Target, the ELM2 domain-containing protein from Alkaliphilus: MMELQLAKNKLVADNYTCVVVSKGVVCYTSVEKGIKPLMLPLMQDKNIFSNMVLADKIIGKAAALLVIYSGITKVYADTMSSEAKKIFEKNNVHYEYQVEVPYILNRDKTSICPIEKLVEKIDSPDDAYNEIKEFLIK

Starting antibody Fv (chains H: and L:, each numbered sequentially; target residues have no prefix): VH: QVQLKESGPGLVAPSQSLSITCTVSGFSLEEANIHWVRQPPGKGLEWLGVIQQLGDINYNSALMSRVSISKDNSKSQVFLKMKSLQTDDTAMYYCARKPLPFFLIPKKKDYWGQGTSVTVSS VL: QAVVTQESALTTSPGETVTLTCRSSTGAVADGHYANWVQEKPDHLFTGLIGGTIKRLPGVPARFSGSLIGDKAALTITGAQTEDEAIYFCALDNQYTSVFGGGTKLTVL

In silico complex, binder last:
């Protein structure tokens, strides 16, 4: 509870896109957009976020699967997709959000976010990680 | 075991270009950011730039007009190029894999190459 | 363009506690940066000591600690030893860039 509030407050007050808290301390922040704030550390070490708390501006299905993959236990999002909620409920991850949306759109709001489309039919956290990784490295 | 090794030309004439190769082993270049740092004789360290896991590059702004960094993931090599060398570019040049800014995993340490000496002299 | 400032030289004695500091020209170190401390010994032997401002790296003796003191980052050696005579560099990092200080030459007499 206190850790999730700390993460949320830091995210909002300092205009980060991603904040991770562990043991009452902000231990990671990013201003990168999209899935990179979670993927780049996970590519360096799968266990880097284990048992930690996340606040993020936008959590869609892809980010939700990475939360499960990484062992993050509590999340907050400004905007959360309906698919992300289903994943967190199925996996007993505590979640909070400001706004729920049916899907995450691209920057121009003309179609679904490419990463969300990439994982649309993926339910395995490991498969999502691998597909997102391959997409990012080409 | 994680290792980095620099290979460079040793001696370079003024106004010429420098190319240094950093060969890594024990990890994939998609797993780490690789930094370039130099140390002129008797002076401190100067950060030159970084190439990130996905190929994004950030340079020391004072040097960015002269410095180029690239990599080839399949060869496990990172490249530093500098143009328009002057005698004050004489230094030891290092590539390094540094731990994440937030040390979430206490087992990680920094890894530095041995360095390669570059002398700029006519 | 941050300039990172360290003491140019400090002298201590075996058994004493000494603190090295690291200041950013752009404001408090905690505002968007993390300090890393690197020790240089003869023949260009570089050893990372502290990362993330406070985290001791694996294998580093417990006498080394990192902290924030006001707007500065600090490296404290509690109970200095003669082998701690070295040059200590502070680097202020964010996710994208790194800026080194000029280094502090520590003499242990």

All structures and binding outcomes here were predicted by a model rather than measured.

Trial 1 was H:N33F+H:F102N+L:Q95E. H:Asn33 (CDR-H1) had grazed Gln44, H:Phe102 (CDR-H3) had rested on Tyr28, and L:Gln95 (CDR-L3) had hydrogen-bonded to Ser30. The predicted verdict was improvement, making this the running best. In a shifted pose, H:Asn102 and L:Glu95 kept those partners and added hydrogen bonds to the backbones of Thr29 and Val31, respectively, while H:Phe33 brushed Leu40. H:Glu30 also gained a salt bridge to Lys133. The new polar contacts plausibly helped, though no substitution was isolated.

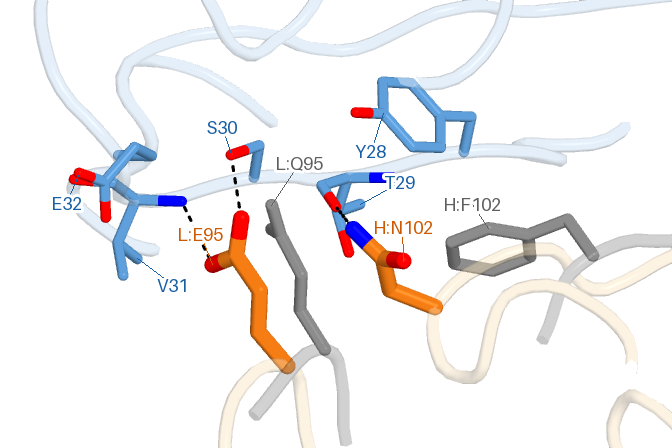
H:F102N and L:Q95E near Tyr28 through Glu32, with the old binder overlaid on the new pose (old side chains gray, new orange, target blue). In every panel, a dashed line is a polar contact in that particular model; some don't hold up in repeat predictions, and the text doesn't count them.

Trial 2 was H:E30G+H:F103W+L:Y34N. H:Glu30 (CDR-H1) had contacted Lys133 and Ile137, H:Phe103 had lain against Cys27, Tyr28, Ile48 and Phe49, and L:Tyr34 (CDR-L1) had hydrogen-bonded to Thr29. The variant was modelled as strongly affinity-reducing. Tryptophan covered a similar patch, but glycine only grazed Met43 and asparagine had no stable contact, suggesting that the lost polar links mattered.

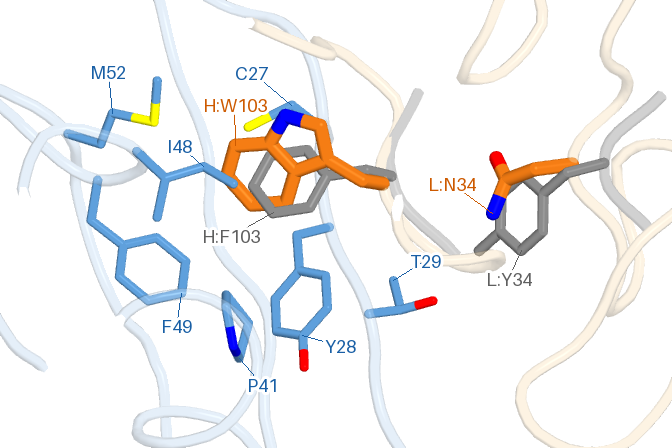
H:F103W and L:Y34N with Tyr28, Thr29, Ile48, Phe49 and Met52.

Trial 3, H:E30A+H:L54M+L:Y34N, revisited the partners of Lys133 and Thr29 and changed H:Leu54 (CDR-H2), which sat among the helical residues Lys36, Leu40, Met43, Leu136 and Ile137. It appeared to impair predicted binding. Alanine kept only Ile137, methionine lost Met43 and Ile137, and the hydrogen bonds from L:34 and L:Glu95 disappeared. Any of these losses could have contributed.

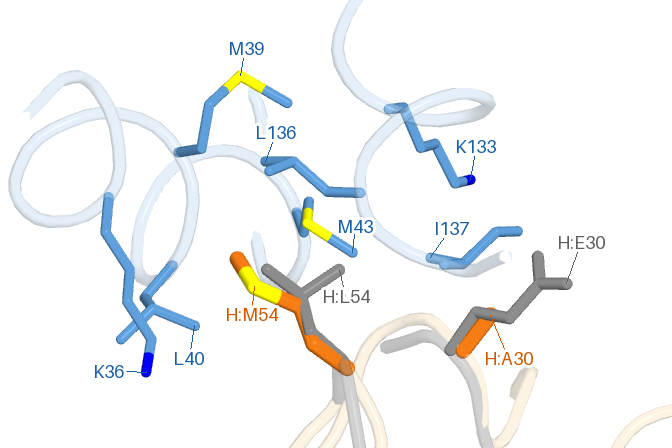
H:L54M and H:E30A with Lys36, Leu40, Met43, Lys133 and Ile137.

Trial 4 was H:N58H+H:L104K+H:K107R. H:Asn58 (CDR-H2) had no lasting contact, H:Leu104 had paired backbone to backbone with the strand residue Cys27, and H:Lys107 had skimmed Asp45, Asn47, Ile48 and Met52. The computed outcome was a more stable complex, and all three were carried forward. Histidine stayed unengaged, and lysine preserved the pairing, which needs no particular side chain. Arginine hydrogen-bonded to the Asn47 backbone and leaned on Ile48, a possible but unproven source of the gain.

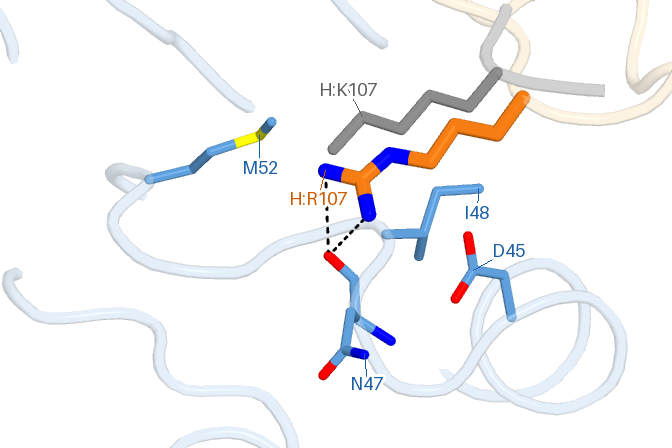
H:K107R beside Asp45, Asn47, Ile48 and Met52.

Trial 5, H:N102V+L:E95L, replaced side chains hydrogen-bonded to Thr29, Ser30 and Val31. The prediction made it a likely major setback. Valine settled against Cys27 and leucine against Tyr28, and the Lys133 salt bridge was lost. Aliphatic side chains cannot hydrogen-bond, which probably made them poor partners for this stretch.

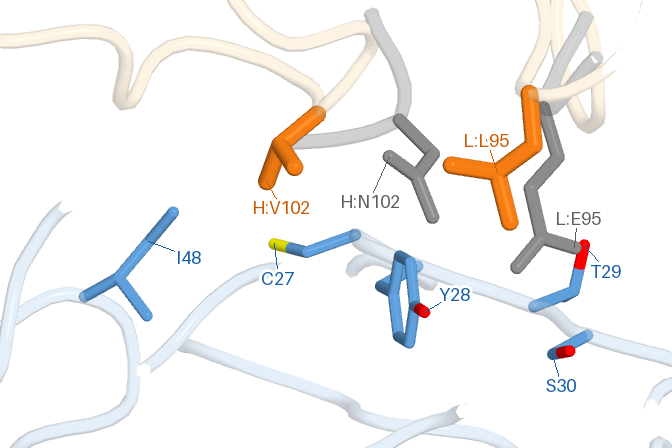
H:N102V and L:E95L near Cys27 through Ser30, with the old binder overlaid on the new pose.

Trial 6 was H:L54F+L:E95S+L:Y96S. H:Leu54 had occupied the helical patch, L:Glu95 had held Ser30 and Val31, and L:Tyr96 had lain on Val31 while hydrogen-bonding to Glu32. With these in place, the binder was predicted to fall far short of the running best. No reliable pose emerged, so contacts could not explain why.

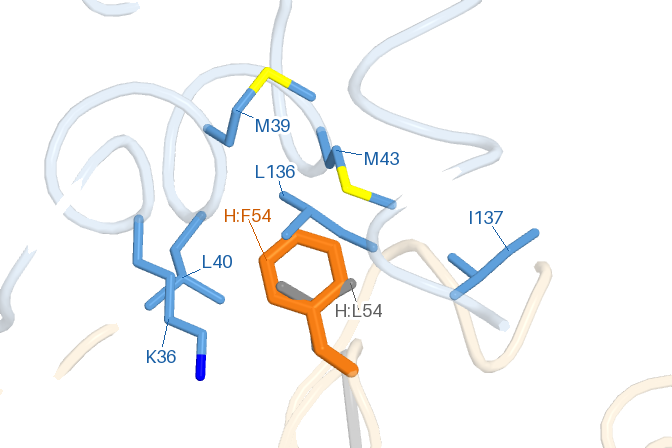
H:L54F with Lys36, Leu40, Met43, Leu136 and Ile137.

Trial 7 was H:E31I+H:L100H. H:Glu31 (CDR-H1) had brushed Met43 and Gln44, and H:Leu100 (CDR-H3) had pressed against Pro41 and Gln44. The computed verdict was severe impairment. Isoleucine packed against Met43, but histidine made only glancing contacts and L:Tyr96 left Val31. A polar ring may have fitted this helix surface less well than leucine.

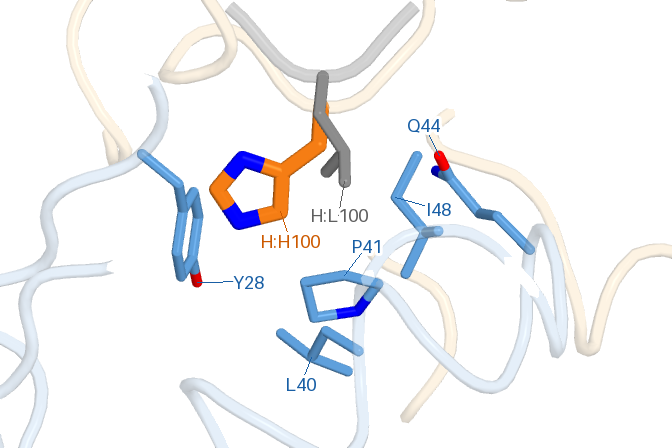
H:L100H near Tyr28, Pro41 and Gln44.

Trial 8, H:E30I+H:L100Y+H:R107N, changed the glutamate bridging to Lys133, the leucine on Pro41 and Gln44, and the arginine at Asn47 and Ile48. It was predicted to reduce affinity. Tyrosine additionally reached Tyr28 and Leu40, and asparagine hydrogen-bonded to Asp45, but isoleucine merely grazed Met43 and L:Tyr34 lost Thr29. Broader packing apparently did not make up for the lost interactions.

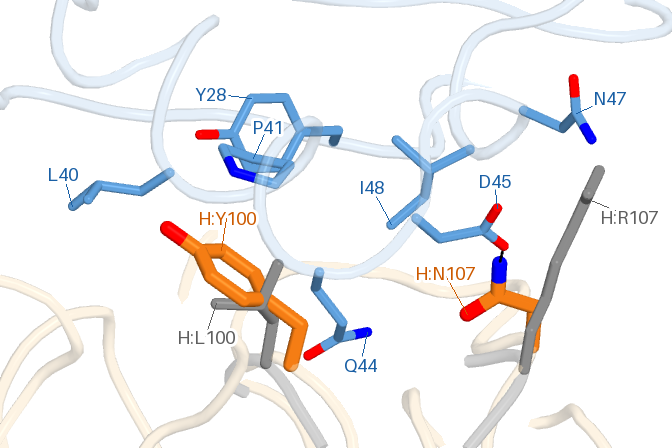
H:L100Y and H:R107N with Tyr28, Pro41, Gln44, Asp45 and Asn47.

Trial 9, H:E30R+L:Y96W, altered the binder's partners for Lys133 and Ile137, and for Val31 and Glu32. It appeared to weaken modelled binding. Tryptophan kept both partners, while arginine retained Ile137 without the salt bridge, and L:Glu95 ended up near the similarly charged Glu32. Poorer charge matching was a plausible cause.

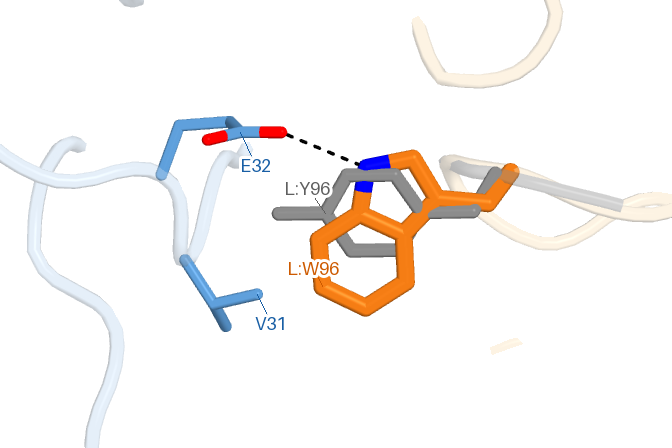
L:Y96W beside Val31 and Glu32.

Trial 10 was L:I54S+L:D93S, in CDR-L2 and CDR-L3, where neither old residue had touched the target consistently. The predicted outcome was a stabilized complex, which became the running best. Neither serine made a lasting contact either, so the contacts left this gain unexplained.

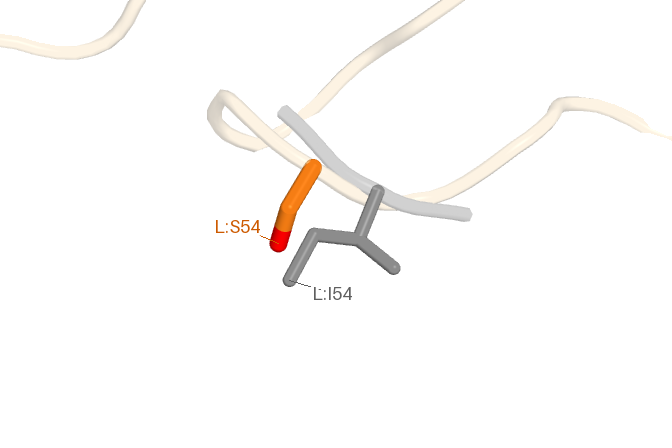
L:I54S, with no target residue near enough to draw.

Trial 11 was H:N102E+L:G32V+L:Y96W. H:Asn102 had engaged Tyr28 and the Thr29 backbone, L:Gly32 (CDR-L1) had skimmed Tyr16, and L:Tyr96 had held Val31 and Glu32. By the model, this was likely a large step back. Valine packed against Tyr16 and tryptophan against Glu32 and Leu40, but H:Glu102 lacked the backbone hydrogen bond and L:Glu95 lost its bond to Ser30. Again, added packing seemed a poor trade for polar contacts.

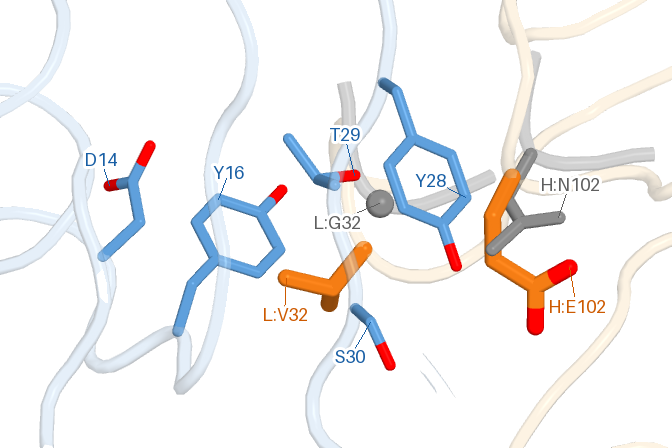
H:N102E and L:G32V with Tyr16, Tyr28, Thr29 and Ser30.

Trial 12, H:E31A+L:Y96P, replaced the glutamate grazing Met43 and Gln44 and the tyrosine on Val31 and Glu32. The binder was expected to underperform the running best by a wide margin. Alanine kept the same faint contacts, whereas proline had no stable ones. A salt bridge from L:Asp31 to Lys10 and the L:Glu95 bond to Ser30 also vanished, perhaps because proline reshaped CDR-L3.

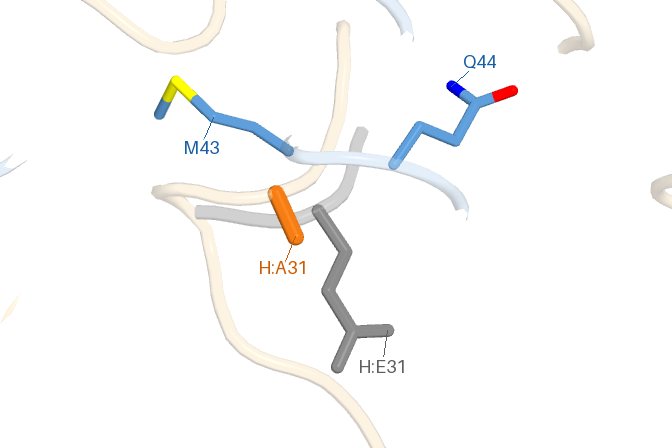
H:E31A next to Met43 and Gln44.

Trial 13, L:G32A+L:Y34F+L:E95Y, changed the glycine near Tyr16 and the light-chain residues hydrogen-bonded to Thr29, Ser30 and Val31. The predicted verdict was much weaker binding. Alanine and phenylalanine were disengaged, L:Tyr95 only rested on Val31, and both the Lys10 salt bridge and the L:Tyr96 bond to Glu32 were lost. The aromatic rings apparently could not stand in for the original hydroxyl and carboxylate.

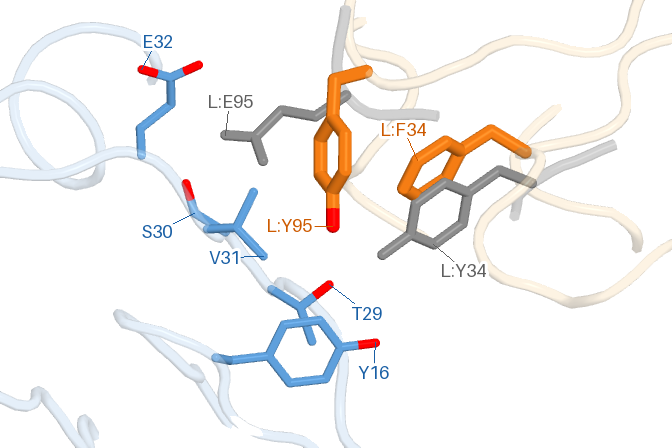
L:E95Y and L:Y34F with Tyr16 and Thr29 through Glu32.

Trial 14, L:E95R+L:Y96H, exchanged the CDR-L3 pair that held Ser30 through Glu32. It was computed to be sharply affinity-reducing. Neither new residue kept a steady contact, and H:Glu30 lost Lys133. A positive charge might have looked attractive near Glu32, but hydrogen-bond geometry probably mattered more.

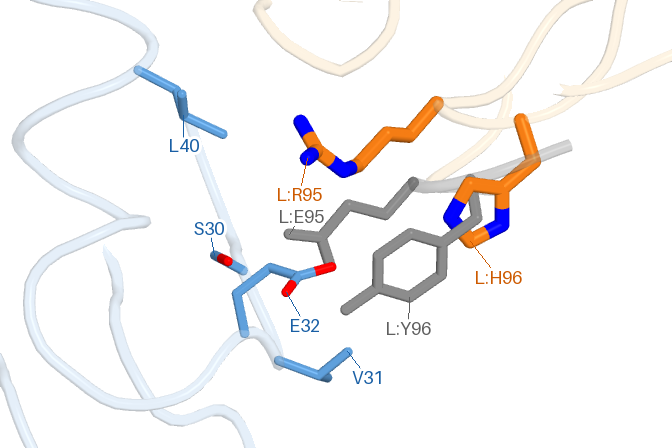
L:E95R and L:Y96H with Ser30, Val31, Glu32 and Leu40.

Trial 15 was H:L100M+H:I105S+L:Y96L. H:Leu100 had contacted Pro41 and Gln44, H:Ile105 had covered Cys27, and L:Tyr96 had engaged Val31 and Glu32. The set appeared to impair predicted binding greatly. Methionine traded Gln44 for Leu40, serine lost Cys27, and leucine scarcely reached Glu32. Reduced packing and the missing hydrogen bond could both have contributed.

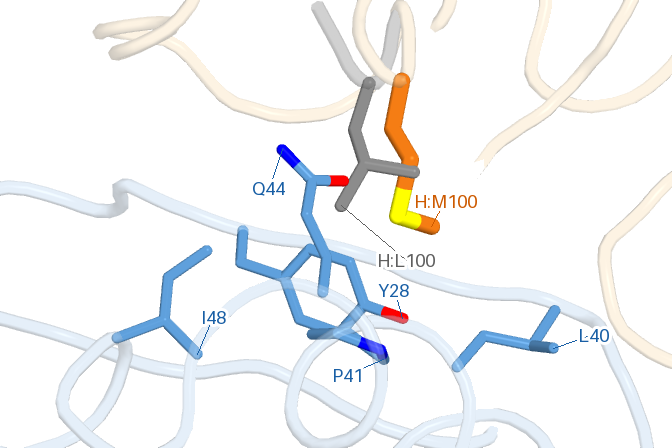
H:L100M among Tyr28, Leu40, Pro41 and Gln44.

The overall best came from trial 10 and was predicted to bind far better than the start. It carried H:N33F+H:N58H+H:F102N+H:L104K+H:K107R+L:I54S+L:D93S+L:Q95E.

Final sequence: VH: QVQLKESGPGLVAPSQSLSITCTVSGFSLEEAFIHWVRQPPGKGLEWLGVIQQLGDIHYNSALMSRVSISKDNSKSQVFLKMKSLQTDDTAMYYCARKPLPNFKIPRKKDYWGQGTSVTVSS VL: QAVVTQESALTTSPGETVTLTCRSSTGAVADGHYANWVQEKPDHLFTGLIGGTSKRLPGVPARFSGSLIGDKAALTITGAQTEDEAIYFCALSNEYTSVFGGGTKLTVL

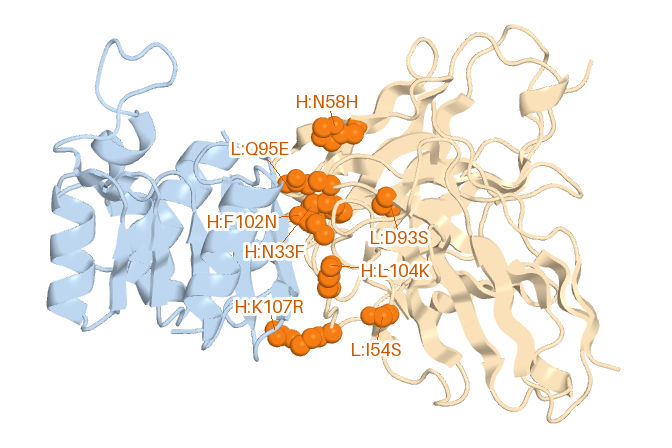
The final complex, with the target pale blue, the binder pale orange and side chains differing from the start as orange spheres.

Since every trial combined substitutions, the preferences at single positions remained inferences. The predictions most consistently favored hydrogen-bonding side chains along Thr29 to Glu32: H:Asn102 and L:Tyr34 for Thr29, L:Glu95 for Ser30 and the Val31 backbone, and L:Tyr96 for Glu32. They also favored an acid at H:30, facing Lys133. The final model had further salt bridges from H:Asp56 to Lys36, H:Arg107 to Asp45 and L:Asp31 to Lys10.

For packing, the favored design kept leucines at H:54 and H:100 against the helices, H:Phe103 on Tyr28, Ile48 and Phe49, and H:Ile105 on Cys27 beside the backbone pairing at H:104. The predictions argued against removing or reversing the H:30 charge, replacing those leucines, or trading the polar network for hydrophobic bulk. Even tryptophan at L:96, which kept the Glu32 hydrogen bond, appeared only in designs predicted to bind less well.